A helical minibinder against a DUF1795 protein

A phenylalanine on a loop, just after a proline and a tryptophan, marks our site on the DUF1795 domain-containing protein of Natronosporangium hydrolyticum. Nearby lie strands rich in valine and isoleucine, a helix bearing leucines, and acidic loops. Every structure and binding effect described here was computed, not measured.

The target sequence was: MTAGRGVTQYEHPSAAFMLSLPEQWERIEDIEGVALVAVEPPRGPWFRANVVVTIGQIEPGAPVTDWQDETLELLRQTLQEFVLIDVADGELAGAPARRTLAHHTIEDEEAVNAVVIEQWAVVAGGLGFTLTASVAALEYADYADLFYRVAAGFRPDPEFVP

The starting binder, with 68 residues and two helices, was: METRKEKKSKKRKKKLKREFEKIVKKLKKQIKELKKSDDPESKKQLRRIERQMQIQVQFFIARLIFYN

In silico complex, binder last:
Amino acid sequence: MTAGRGVTQYEHPSAAFMLSLPEQWERIEDIEGVALVAVEPPRGPWFRANVVVTIGQIEPGAPVTDWQDETLELLRQTLQEFVLIDVADGELAGAPARRTLAHHTIEDEEAVNAVVIEQWAVVAGGLGFTLTASVAALEYADYADLFYRVAAGFRPDPEFVP
Amino acid sequence: METRKEKKSKKRKKKLKREFEKIVKKLKKQIKELKKSDDPESKKQLRRIERQMQIQVQFFIARLIFYN
Repeated sequence: MTAGRGVTQYEHPSAAFMLSLPEQWERIEDIEGVALVAVEPPRGPWFRANVVVTIGQIEPGAPVTDWQDETLELLRQTLQEFVLIDVADGELAGAPARRTLAHHTIEDEEAVNAVVIEQWAVVAGGLGFTLTASVAALEYADYADLFYRVAAGFRPDPEFVP
Repeated sequence: METRKEKKSKKRKKKLKREFEKIVKKLKKQIKELKKSDDPESKKQLRRIERQMQIQVQFFIARLIFYN
């Protein structure tokens, strides 16, 4: 487990946002529907922690609470055994933001595996952003500080137009 | 030479990909049908289905990462 190594500034090629990411994590930018996947290097049999950024359309003037509520409803419909743990309001880089902590499971033929997600919903420039950090539930305590640092470095470009 | 564990992981990833492709195909069909209309309700449903697809992609990636 290598959580807690230094983070560096990542600028997305679209210029839509920046965030802090661990130096050693792989960045994948060519997946349709997803702006960024950042993933921890393989470490034996363990779930690789990851951060995913998505960008979505919102109703003009919609507050971050509406964006987050819509997202949570869809997560409940999509994820197995979804449980909301915590919600907190705040700001990222001066933009309205909402943090969500949740639990779900991933099932394979041999086992059911618990995953914690920590998600930040942000509205800026007429767009809704989600930053979703995922890690094995048993390891969340080891990664929580890293995920906070990743989110704290998030900066949407308010002038970005899709 | 591929090990027994590597072969089992490949089979799991292939099964996941097939399941994911079925879901995406269904969502893409709904998107195509909704795009035929310009009424406000169709546009609202289109945005919602497109968001659902993004979530499916996001968590399919998480499942692939789990299997290395």

Its second helix made most of the contacts. Each trial made replacements in the baseline, the best design up to that point.

We begin with p.Gln58His, in the second helix, which improved the modelled interface. Glutamine had rested on target Val52 and hydrogen-bonded to Thr132; histidine lost that bond but packed against both, suggesting that a flat ring suited this strand surface. Binder Phe66 also gained target Val37 and Val39, taking over from binder Ile61 and Ile65. This became the baseline.

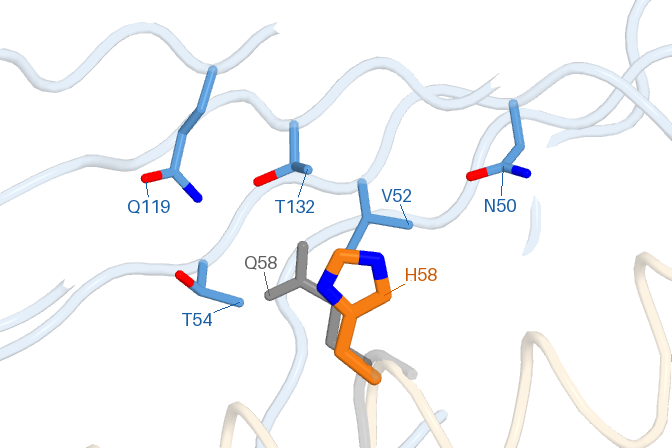
The p.Gln58His replacement near target Val52 and Thr132, with the old side chain gray, the new one orange and target residues blue. In every panel, a dashed line is a polar contact in that particular model; the text follows the consensus of the predictions, so the two can differ.

Next came p.Lys44Arg, p.Arg63Asn and p.Phe66Tyr, and the modelled interface deteriorated sharply. Binder Phe66 had nestled among target Val37, Val39, Phe47, Asn50 and Val52, with a backbone hydrogen bond to Arg48. Tyrosine lay instead against target Ile106, Asp108 and Asn113, perhaps because its hydroxyl needed polar partners. The other new residues only grazed the target.

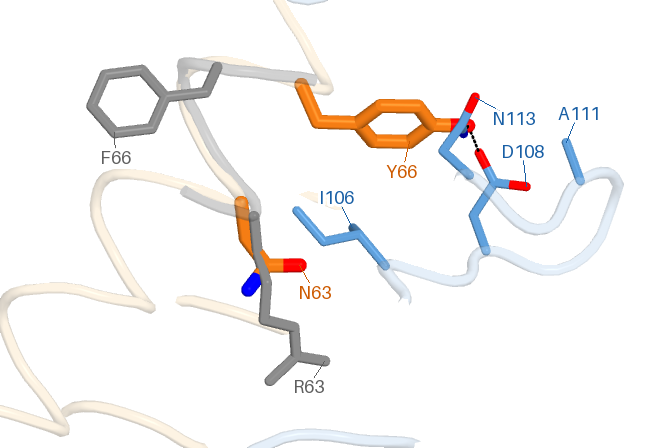
The p.Phe66Tyr and p.Arg63Asn replacements near target Ile106, Asp108 and Asn113.

The pair p.Gln54Arg and p.Ile65Val ranked far lower, with no reliable binding arrangement. Binder Gln54 had hydrogen-bonded to the backbone of target Gly33 and Ile55, a fit that a longer, charged side chain might not reproduce. Binder Ile65 had only brushed target Arg48.

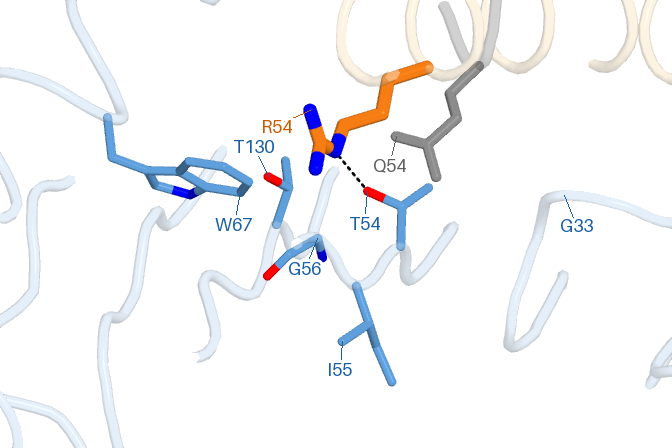
The p.Gln54Arg replacement near target Gly33, Thr54 and Ile55.

Together, p.Arg51Gln, p.Gln52Leu and p.Arg63Asn were strongly disfavored by the calculation, which could not place the binder with confidence. Binder Arg51 had lain along target Trp67, Thr71 and Leu74, donating hydrogen bonds; glutamine may have lacked the reach. The old Gln52 and Arg63 had leaned on target Leu74 and Ile106, respectively.

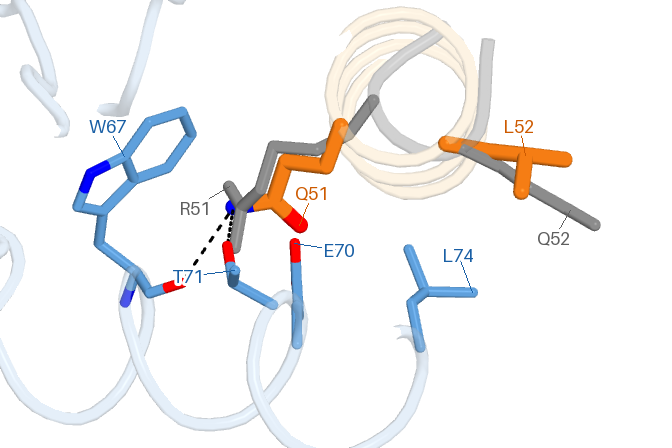
The p.Arg51Gln and p.Gln52Leu replacements near target Trp67, Thr71 and Leu74.

Combining p.Gln54Arg with p.Arg63Asn also came out far behind in the prediction. No dependable complex emerged, and either the glutamine's backbone bonds or the arginine's packing on target Ile106 could have been missed.

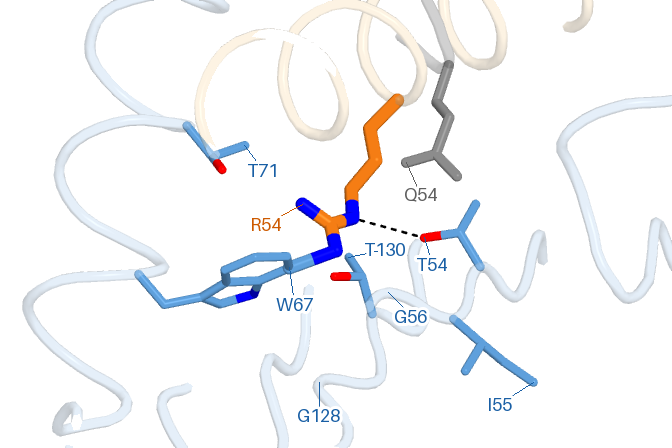
The p.Gln54Arg replacement near target Thr54, Ile55 and Gly56.

The set p.Lys8Asn, p.Arg63Met and p.Phe66Leu was predicted to be very damaging, leaving the binder's position uncertain. Asparagine could not keep the salt bridge from the first helix to target Glu110, and leucine offered less surface than the ring at binder position 66. Methionine also altered the side chain resting on target Ile106.

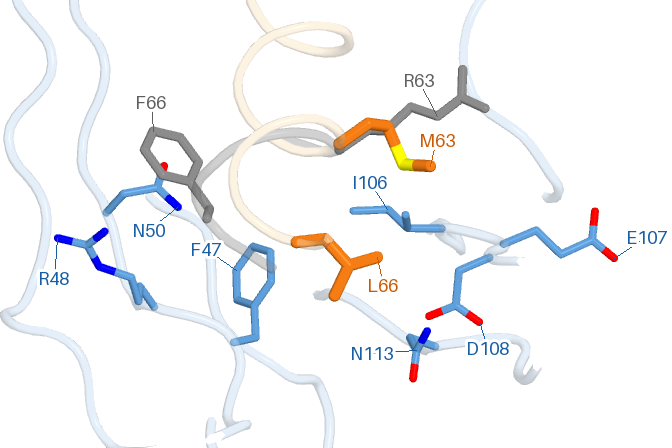
The p.Phe66Leu and p.Arg63Met replacements near target Phe47, Asn50 and Ile106.

With p.Arg47Phe, p.Gln54Asn and p.Tyr67Lys, the design ranked much lower and had no trustworthy placement. Binder Arg47 had lain on target residues 57 to 59, and binder Tyr67, in the tail, on target Phe47 and Asn113. Asparagine kept the amide at binder position 54 but may have been too short for the backbone bonds.

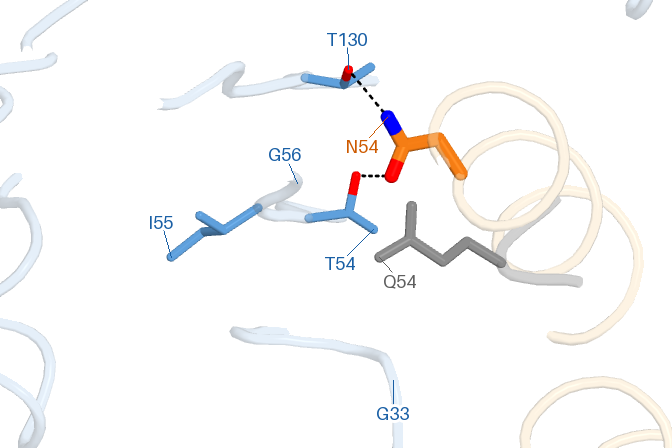
The p.Gln54Asn replacement near target Gly33 and Ile55.

After p.Ile55Val and p.Phe59Asp, the modelled interface deteriorated greatly. The binder shifted, although valine kept isoleucine's contacts with target Leu74, Leu75 and Thr78. Phenylalanine had covered target Leu75, Leu79 and His104, whereas aspartate retained only Leu79. A charge against leucines was the likelier culprit.

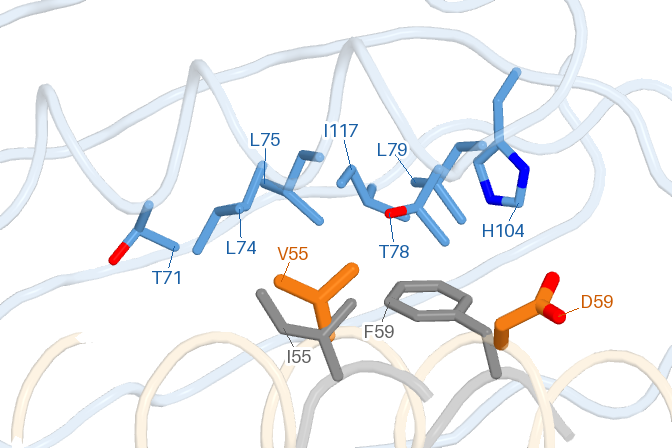
The p.Ile55Val and p.Phe59Asp replacements near target Leu74, Leu75 and Leu79.

The trial of p.Lys44Trp, p.Arg63Lys and p.Ile65Tyr came out behind in the prediction. Neither aromatic ring gained a real foothold, and lysine merely brushed target Ile106, where arginine had packed. Binder Arg48 also lost its hold on target Leu74 and Gln77.

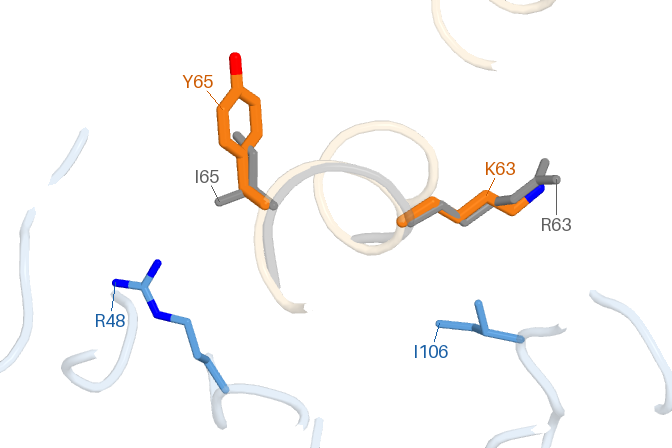
The p.Arg63Lys and p.Ile65Tyr replacements near target Arg48 and Ile106.

On its own, p.Lys8Arg was predicted to be tolerated, with essentially no change in rank. Both residues formed a salt bridge with target Glu110, so either positive group apparently served. The baseline kept lysine.

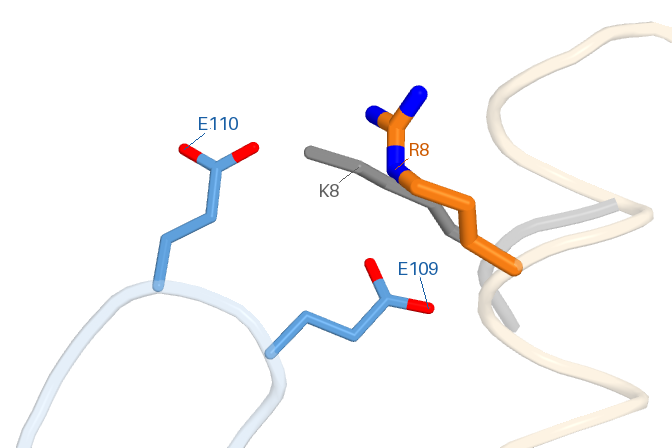
The p.Lys8Arg replacement near target Glu109 and Glu110.

Then came p.Val57Thr, p.Ala62Ser and p.Asn68Pro, which the calculation favored. Threonine kept valine's contact with target Val34, and serine, like alanine, scarcely reached the target. The terminal proline packed on target Pro45 and Trp46, where asparagine had only skimmed Pro45. Binder Tyr67 also gained target Ile106 and Asp108. A stiffer tail might explain this, though no replacement was tested alone. All three entered the baseline.

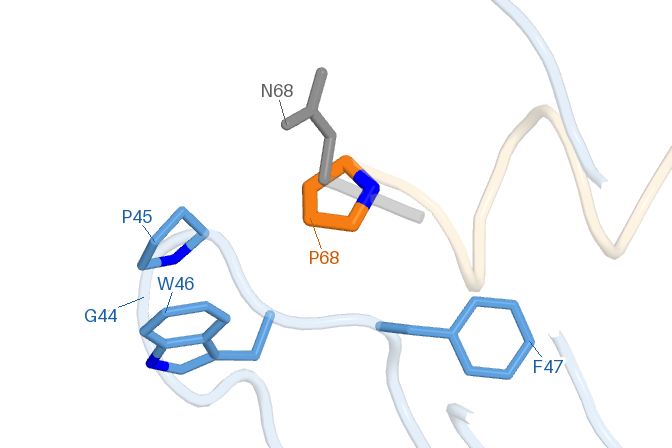
The p.Asn68Pro replacement near target Pro45 and Trp46.

The pair p.Ile55Gly and p.His58Tyr ranked higher. Glycine gave up most of isoleucine's packing on the target helix, while tyrosine kept target Val52 and Thr132 and added Leu79. Binder Val24, Lys28 and Met53 gained target Glu32, although Arg51 lost some contacts. Removing one side chain may have let the binder settle around the larger ring, but the contributions could not be separated. Both were carried forward.

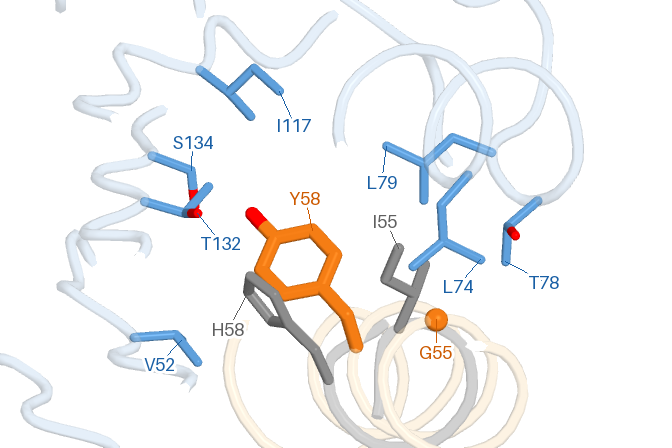
The p.His58Tyr and p.Ile55Gly replacements near target Val52, Leu74, Leu79 and Thr132.

With p.Ser62Thr and p.Tyr67His, the predicted rank was about unchanged. Threonine packed on target Phe47 and Ile106, which serine had only grazed. Histidine kept tyrosine's contacts with target Ile106 and Asp108 but lost Phe47 and Asn113. Gains and losses may have cancelled, and the baseline stood.

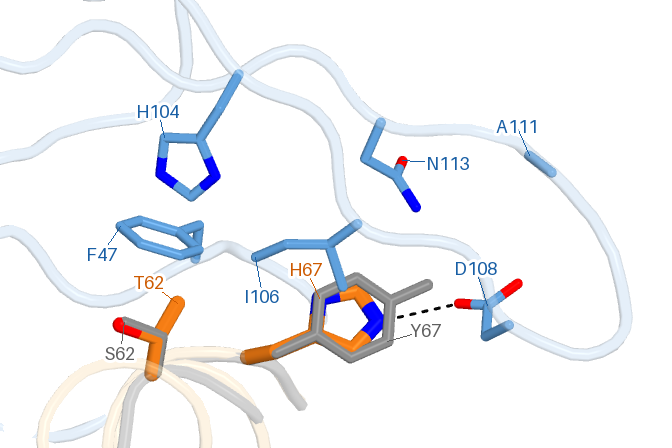
The p.Tyr67His and p.Ser62Thr replacements near target Phe47, Ile106 and Asp108.

The single replacement p.Ile65Lys was predicted to be severely damaging, yielding no credible complex. Isoleucine had made only glancing contact with target Ile28, Ile31, Val39 and Arg48, so lost contacts hardly explained this. A positive charge may have been unwelcome beside nonpolar side chains and an arginine.

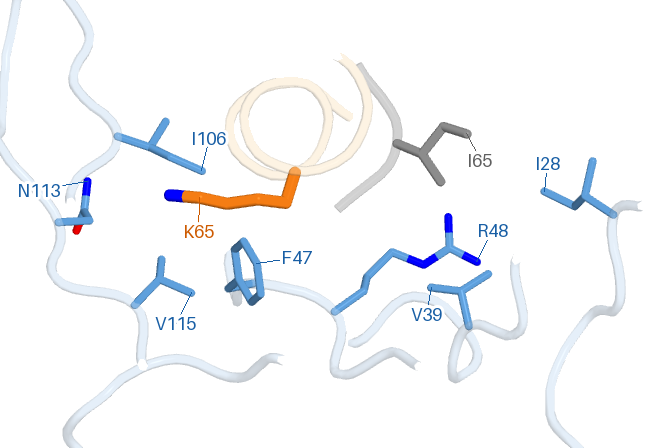
The p.Ile65Lys replacement near target Ile28, Val39 and Arg48.

Tested alone, p.Phe66Tyr ranked far lower, and the binder could not be placed reliably. One added hydroxyl was therefore enough. Since leucine had also appeared in a failing set, the pocket formed by target Val37, Val39, Phe47 and Val52 plausibly needed a full ring without a polar tip.

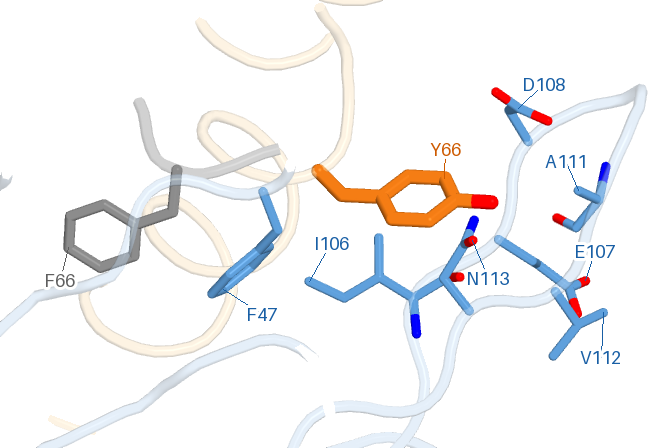
The p.Phe66Tyr replacement near target Phe47, Ile106 and Asp108.

Pairing p.Gln52Ala with p.Phe66Tyr was heavily disfavored by the calculation, again without a convincing complex. Binder Gln52 had by now only brushed target Leu74, and the tyrosine could account for the result by itself.

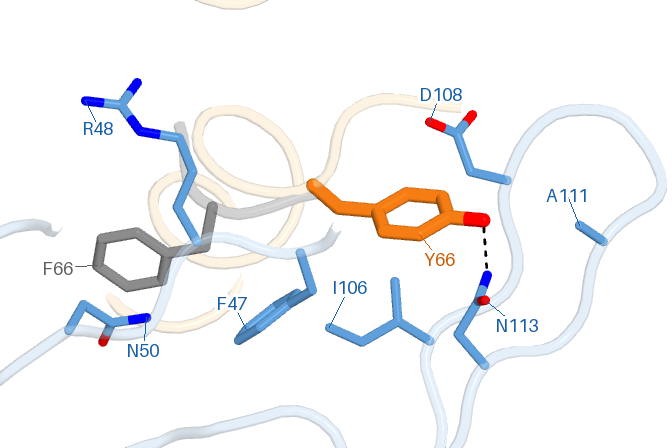
The p.Phe66Tyr replacement near target Phe47, Arg48 and Asn50.

Under p.Arg51Gln, p.Tyr58Leu and p.Ile65Val, the modelled interface deteriorated badly, and no placement was secure. Glutamine could not preserve binder Arg51's salt bridge with target Glu70, leucine removed the ring spanning target Val52, Leu79 and Thr132, and valine trimmed a lightly engaged side chain. Any could have contributed.

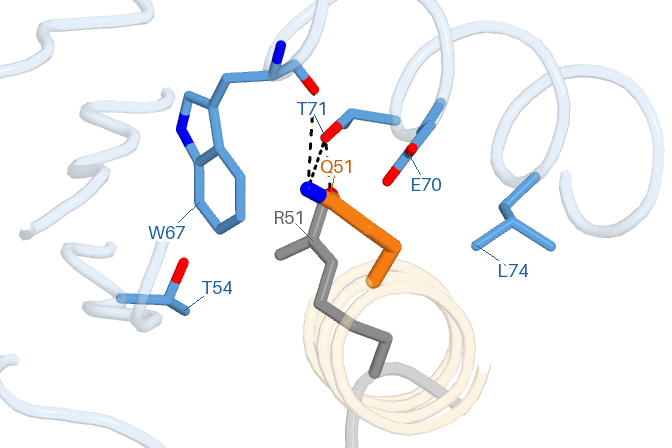
The p.Arg51Gln replacement near target Trp67, Glu70 and Thr71.

The combination of p.Lys28Arg and p.Phe66Tyr fell far behind in the prediction, with the binding arrangement unresolved. Arginine could in principle have kept lysine's salt bridge with target Glu32, so the tyrosine was again the probable cause.

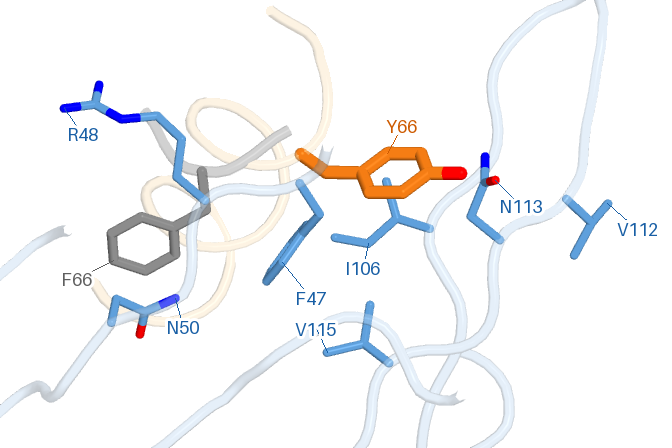
The p.Phe66Tyr replacement near target Phe47, Asn50 and Asn113.

The pair p.Gln54Ala and p.Tyr67Glu ranked much lower and gave no reliable complex. Alanine could not hydrogen-bond to the backbone of target Ile55 as glutamine had. Glutamate removed the ring against target Phe47 and Ile106, and may have been repelled by Asp108.

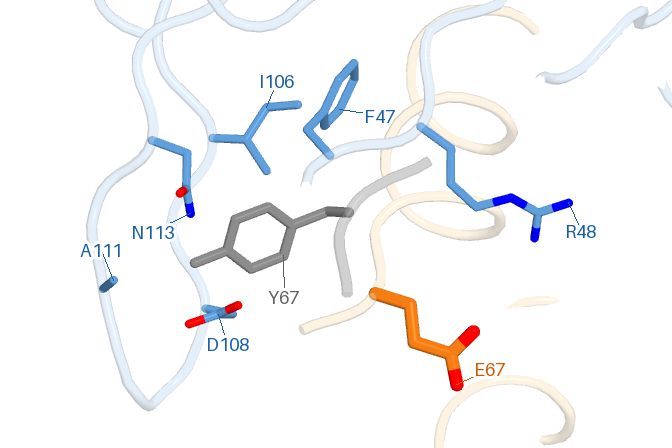
The p.Tyr67Glu replacement near target Phe47, Ile106 and Asp108.

The best design overall carried p.Ile55Gly, p.Val57Thr, p.Gln58Tyr, p.Ala62Ser and p.Asn68Pro relative to the start. It ranked far higher than that design, with a confidently modelled interface.

Its sequence was: METRKEKKSKKRKKKLKREFEKIVKKLKKQIKELKKSDDPESKKQLRRIERQMQGQTYFFISRLIFYP

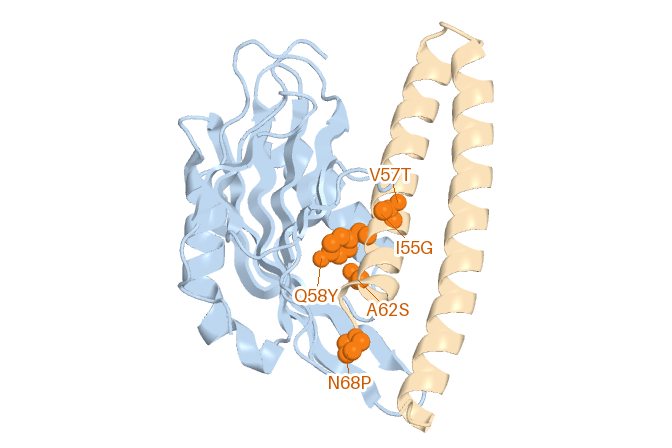
The final complex, with the target pale blue, the binder pale orange and side chains that differ from the start as orange spheres.

So what did this target want? Most clearly, the predictions favored phenylalanine at binder position 66, in the pocket beside target Phe47, and isoleucine over lysine at 65. They favored a ring at binder position 58, over target Val52 and Thr132, with tyrosine accompanied by glycine at 55. In the binder's tail, they favored a ring at 67 that could hydrogen-bond to target Asp108, followed, less certainly, by proline against target Pro45 and Trp46.

On evidence from combined replacements only, they also favored keeping binder Arg51 against the target helix, Gln54 for backbone hydrogen bonding, Phe59 on the nonpolar helix face and Arg63 on target Ile106. Positive residues at binder positions 8, 12 and 28 met the target's acidic groups in the model. The changes to avoid, by these predictions, were a hydroxyl at binder position 66, a positive charge at 65 and, more tentatively, a negative charge at 59 or 67.